Side-chain swaps in a minibinder against an EF-hand protein

The target was an EF-hand domain-containing protein from Gnathostomata.

Target sequence: MLLSQATKPAVSDLESSMLTIIQTFHQYSGQKSNLKKADLKELINNEMNNFIVENDTLDKLFADLDQNGDLEIDFKEFIALIAMVTSACNELFDHQTWTTED

Starting minibinder: MSERRRRKRKMILRDLRVLKDALQSASPENRNLIRGLRNQYLETKRMAEPIDDPEIKREVAETEAVVELKMNQ

The two are predicted to dock like this:
Amino acid sequence: MLLSQATKPAVSDLESSMLTIIQTFHQYSGQKSNLKKADLKELINNEMNNFIVENDTLDKLFADLDQNGDLEIDFKEFIALIAMVTSACNELFDHQTWTTED
Amino acid sequence: MSERRRRKRKMILRDLRVLKDALQSASPENRNLIRGLRNQYLETKRMAEPIDDPEIKREVAETEAVVELKMNQ
Repeated sequence: MLLSQATKPAVSDLESSMLTIIQTFHQYSGQKSNLKKADLKELINNEMNNFIVENDTLDKLFADLDQNGDLEIDFKEFIALIAMVTSACNELFDHQTWTTED
Repeated sequence: MSERRRRKRKMILRDLRVLKDALQSASPENRNLIRGLRNQYLETKRMAEPIDDPEIKREVAETEAVVELKMNQ
């Protein structure tokens, strides 16, 4: 597969995906830059419903993600959740599938 | 106990609790996610085995029950 200089514009697909994660976090956290419990539940319900469903245990998930106990989830804690879910889903992929596809 | 052992204990307890909560909240149709979370639990359980701590033993037992329930649905 060949990349020309015309294929290096502002962002790559991976970079765009990372920006989407950041933008989604700030969409729900607002100007405060941290998620309260209700914000996380709304984010999960609207954006991650195929992975995590809203149920009675989300309060526990929020509390256990909140490492410093300040009743808010910062971006680093949110990324830890994303990493856990993404890594779990990657278990069925082998590297040959990814290295032979565009 | 040493500071290093205290940090490891705290990390294992946190990881077990987050995994248990994530398994309980995981979409039941997403079998790939559930299997992956079980694998992460098995790694954490292995790290926990040499630690003789009643709270860790209880948390492992509770998390194992959740794993078995979610895997068999």

All structures and binding changes described here were predicted by a computational model, and none was measured.

The first candidate made the swap R14W in the starting design, which served as the initial template. In the binder's first helix, R14 rested against the target's Q67. The swap was expected to reduce affinity, and the template stayed. The candidate could not be placed reliably on the target, so its contacts offered no explanation, though a rigid indole may fit here less easily than a flexible arginine.

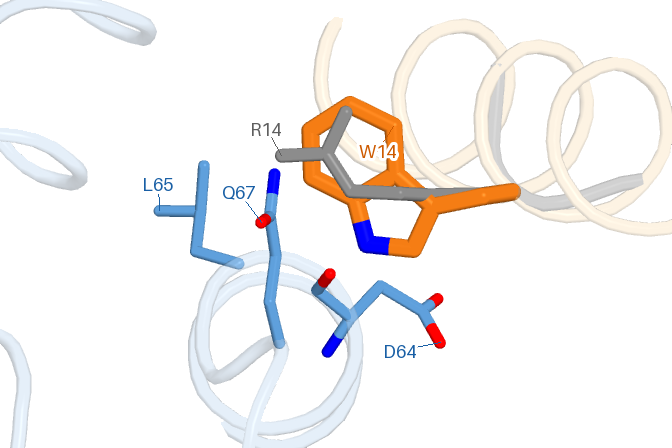
R14W laid onto the template's pose, with the old side chain in gray, the new one in orange and target residues D64, L65 and Q67 in blue. The close-ups each come from a single predicted structure, whose polar contacts are dashed; the text follows the consensus of the predictions, so the two can differ.

A22L enlarged a first-helix alanine that touched the target's M84. This candidate scored above the template and replaced it. Leucine reached the target's L61, L81 and V85, probably filling hydrophobic space that a methyl group left empty. That apparently outweighed some losses nearby, including the hydrogen bond from binder S25 to target T57.

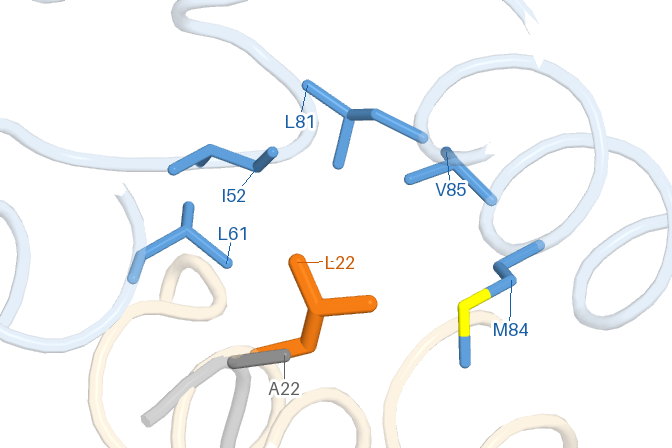
A22L among target residues I52, L61, L81, M84 and V85.

Next came K10N/L22Y/S25T/R35V. Binder L22 sat against target L61, L81 and V85, and S25 shared a backbone hydrogen bond with target V53. K10 had no steady partner, while R35, in the second helix, grazed target L92. The combination was predicted to bind far worse and was dropped. No dependable pose emerged. Tyrosine may have been too large or polar for position 22, but its effect could not be separated from the others.

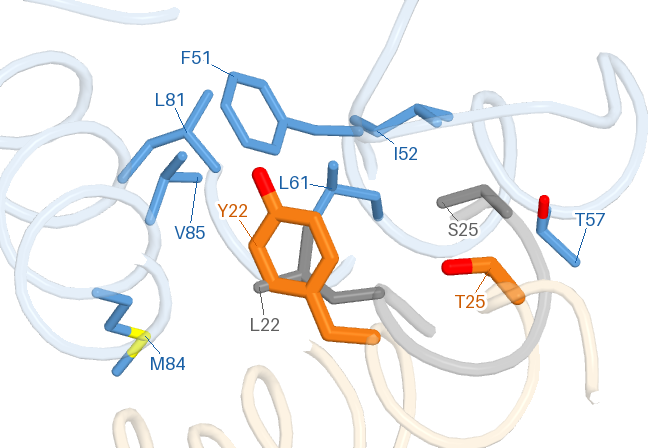
L22Y and S25T with target residues including F51, T57, L61 and L81.

D21R/S25T/L33R/G36Y changed both helices. Binder D21 lay against target K60 and L61, close to the like-charged D64, and S25 made its backbone bond to target V53. L33 touched target F51, and G36 only skimmed target A88 and E91. This candidate scored far below the template, with no trustworthy placement. Putting a charge beside a phenylalanine or a ring where glycine had been could each be costly, although neither was tested alone.

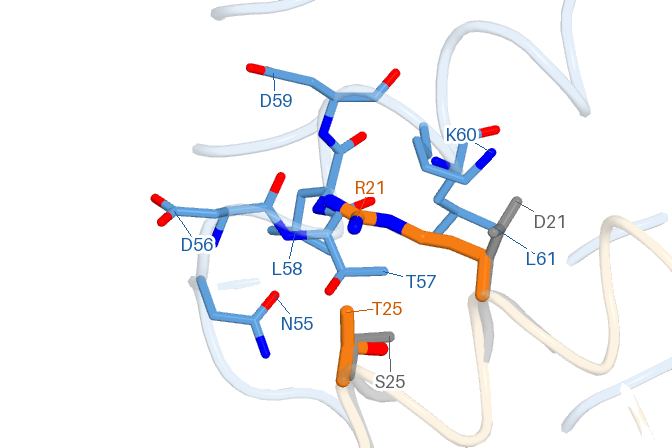
D21R and S25T overlaid on the template's pose, beside the target stretch from N55 to L61.

R35M replaced the second-helix arginine that brushed the target's L92. Predicted affinity was about the same, so the template was kept. Methionine settled against that leucine, and binder L33 gained contact with target V85 and C89. The extra packing brought no clear benefit, perhaps because position 35 lay at the edge of the interface.

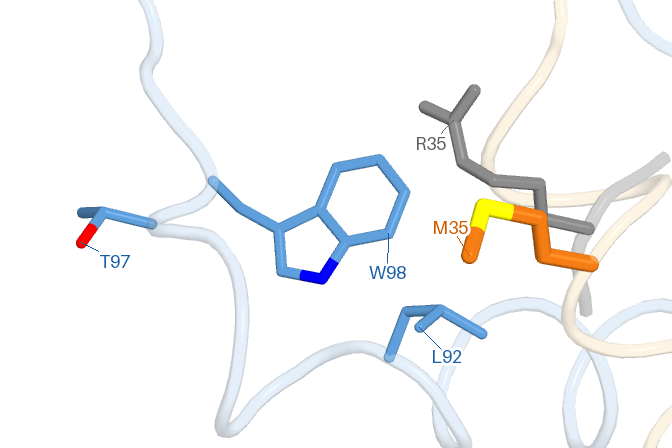
R35M near target residues L92, T97 and W98.

In R14F/D21R/A26V/N39A, the outgoing R14 touched target Q67, D21 touched target K60 and L61, and N39 touched target E91. A26, in the binder's loop, lightly met target F51, I52 and V53. The result was a far poorer predicted binder and was set aside. Its position on the target was too uncertain to trace the loss to any one swap.

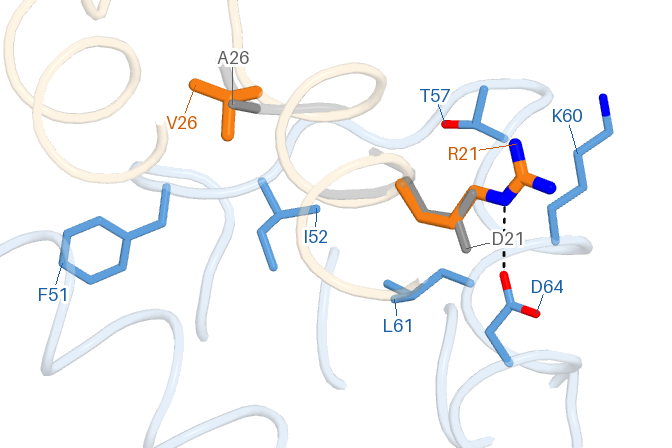
D21R and A26V with target residues F51, I52, T57, K60, L61 and D64.

N32Y put an aromatic ring in place of a second-helix asparagine that leaned on the target's L92. It was predicted to bind worse, and asparagine stayed. Tyrosine kept the L92 contact, packed against target C89 and formed a hydrogen bond to that residue's backbone. These contacts did not explain the decline, a reminder that a busier interface need not score higher.

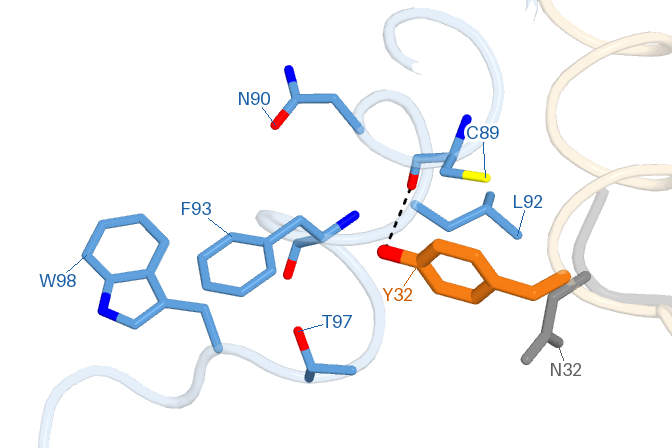
N32Y beside target residues including C89, L92 and F93.

S25L altered the serine at the end of the first helix, whose backbone bonded to that of target V53. The swap was expected to enhance affinity and joined A22L in the template. Leucine lay against target F51, T57 and L58, and its backbone bond shifted to target I52. Binder L22 and A26 also came to rest on target F51, while Q24 lost its hold on target N55 and T57. The likely gain was a nonpolar side chain covering surface that serine could not.

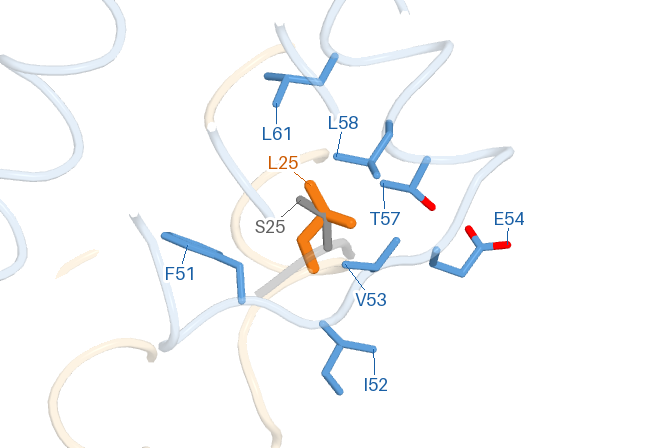
S25L among target residues including F51, I52, V53, T57 and L58.

V18I/D21R/S27K/E29D followed. Binder V18 contacted target L61, D64, L65 and M84, while D21 touched target K60 and L61 and now hydrogen-bonded to the latter's backbone. In the loop, S27 bonded to target N50 and E29 had no regular partner. The candidate scored far below the template and was discarded. Of valine's partners, I18 kept only M84. R21 formed a salt bridge with target D64 but sat near the positive K60, K27 lay along target N50, F51 and V53, and D29 stayed free. Charge repulsion or the loss of target F51 packing by binder L22 and L25 may have contributed.

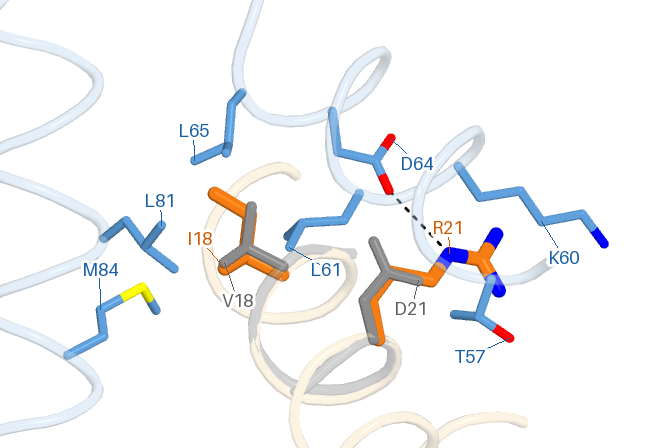
D21R and V18I with target residues including K60, D64, L65 and M84.

Another candidate carried D15I/V18M/L25V/S27D. Binder D15 and V18 both touched target M84, with V18 also reaching L61, D64 and L65. L25 covered target F51, T57 and L58, and S27 bonded to target N50. These swaps were expected to reduce affinity sharply and were not kept. There was no credible pose to inspect, but the shorter, beta-branched valine at position 25 was one plausible liability.

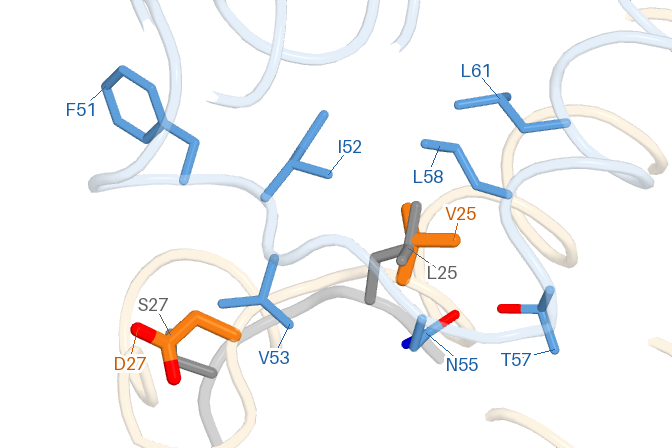
L25V and S27D near target residues including F51, I52, V53 and L58.

D21R was then made alone, reversing the charge of the aspartate that sat against target K60 and L61 and near target D64. The candidate was predicted to bind far worse, so aspartate remained. Arginine made a salt bridge to D64 and touched target T57, but it lost the hydrogen bond to the L61 backbone and brought positive charge close to K60. Those costs seemingly outweighed the new ion pair. This swap may also have burdened the earlier combinations that contained it.

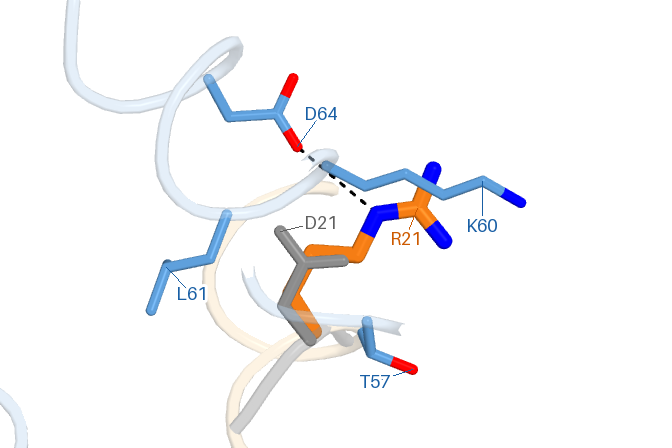
D21R with target residues T57, K60, L61 and D64.

L22V/L25Y/N32L/Q40Y changed both acquired leucines: L22, against target F51, L61 and L81, and L25, against target F51, T57 and L58. In the second helix, N32 touched target L92, while Q40 met target S87 and bonded to the backbone of target M84. A far poorer predicted binder resulted, and the template held. The model found no convincing arrangement. Tyrosines might have crowded the interface, though the cause remained unresolved.

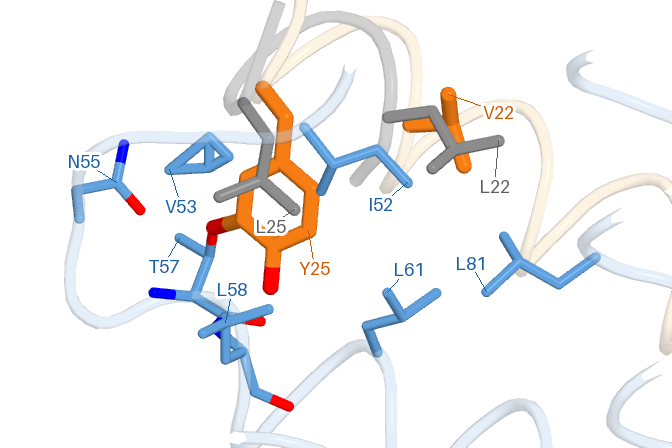
L25Y and L22V among target residues including I52, L58, L61 and L81.

R35N shortened a binder arginine that had no lasting target contact in this template. It scored below the template and was left behind. Asparagine just grazed target L92. Farther away, binder L22 and L25 lost contact with target F51, while Q24 regained target N55 and T57. The local contacts gave no clear reason for the decline.

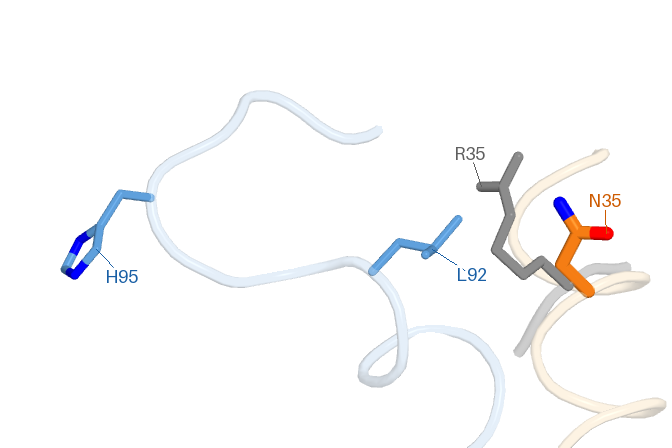
R35N beside target residues L92 and H95.

L22V/L25M/S27K/R35Y again replaced the two binder leucines that shared target F51, along with S27, bonded to target N50, and the unengaged R35. This candidate was predicted to bind better and became the template. V22 touched target M84, while M25 lay on target T57, L58 and L61 and made a backbone bond with V53. K27 stretched along target N50, F51 and V53, hydrogen-bonding to the backbones of N49 and F51. Y35 only brushed target L92. A closer fit along the target's loop may have offset the smaller residue at position 22, but the credit belonged to the whole set.

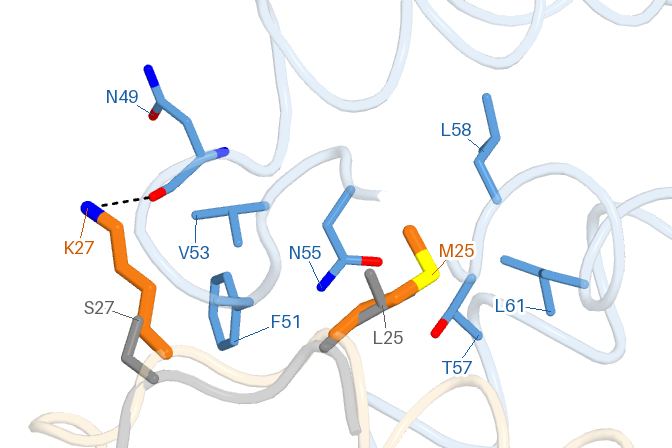
L25M and S27K with target residues including N49, F51, V53, L58 and L61.

V22W/M25T/K27L/N30W reworked the same region. Binder V22 rested on target M84, M25 on target T57, L58 and L61, and K27 along the target's loop, where binder N30 bonded to the backbone of N50. The candidate scored far below the template and went no further. Its pose was unreliable, so crowding by the tryptophans and loss of methionine's reach were only possible explanations.

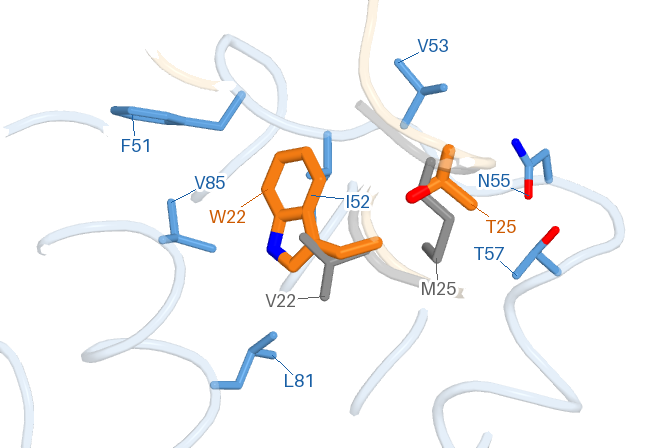
V22W and M25T superimposed on the template's pose, near target residues including F51, I52, L81 and V85.

V18I/N32A/L33F/Q40H mainly changed the second helix. There, N32 touched target L92, L33 touched target F51 and V85, and Q40 met target A88 and bonded to the backbone of M84. In the first helix, V18 contacted target D64, L65 and M84. Together the swaps were expected to enhance affinity, and all were kept. F33 spanned target F51, I52, V85, A88 and C89, and binder M25 also gained I52. I18 touched target L65 and M84, H40 lay on M84, and A32 scarcely reached target L92. The phenyl ring's broad hydrophobic coverage was an appealing explanation, although no candidate isolated it.

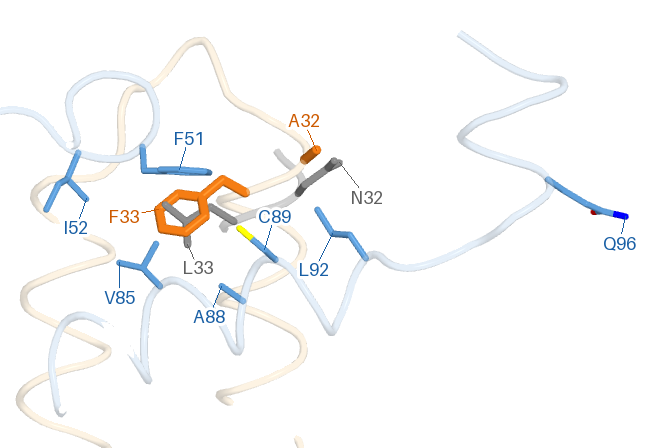
L33F and N32A with target residues including F51, I52, V85, A88, C89 and L92.

That candidate was the best overall and a far better predicted binder than the start, with a confidently modelled interface. It differed from the starting design by V18I/A22V/S25M/S27K/N32A/L33F/R35Y/Q40H.

Final sequence: MSERRRRKRKMILRDLRILKDVLQMAKPENRAFIYGLRNHYLETKRMAEPIDDPEIKREVAETEAVVELKMNQ

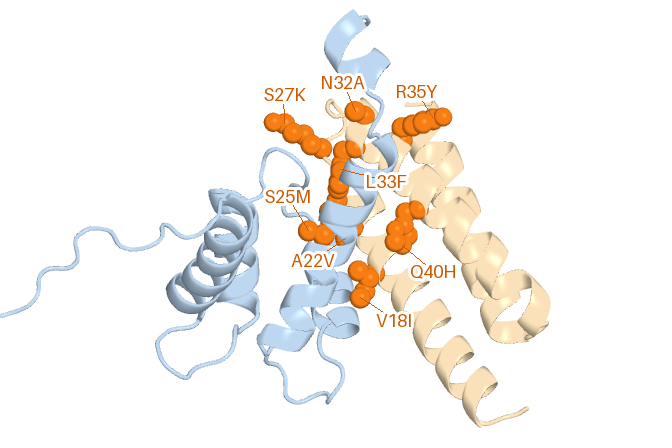
The whole final complex, with the target in pale blue, the binder in pale orange and side chains that differ from the start as orange spheres.

For this target, the predictions favored hydrophobic coverage of the surface formed by its F51, I52, L58, L61, M84 and V85. The clearest evidence came from binder positions 22 and 25, where leucine alone improved on a small residue. Valine at 22 and methionine at 25 also served within a combination, as did phenylalanine at 33. Aliphatic side chains at binder positions 18, 19 and 37 surrounded target M84. Around this core, the favored design retained arginine at 14 and aspartate at 21, and paired its backbone with the target's loop at positions 24, 25 and 27, with lysine at 27 adding packing.

The predictions argued most directly against arginine at binder position 21, despite its salt bridge, and also against tryptophan at 14, tyrosine at 32 and asparagine at 35. Large aromatics at 22, and threonine, valine or tyrosine at 25, appeared only in combinations that scored far lower, so they warranted caution on weaker evidence. Added contacts near target L92 brought no predicted gain in single swaps, whereas medium-sized nonpolar side chains in the center of the site did.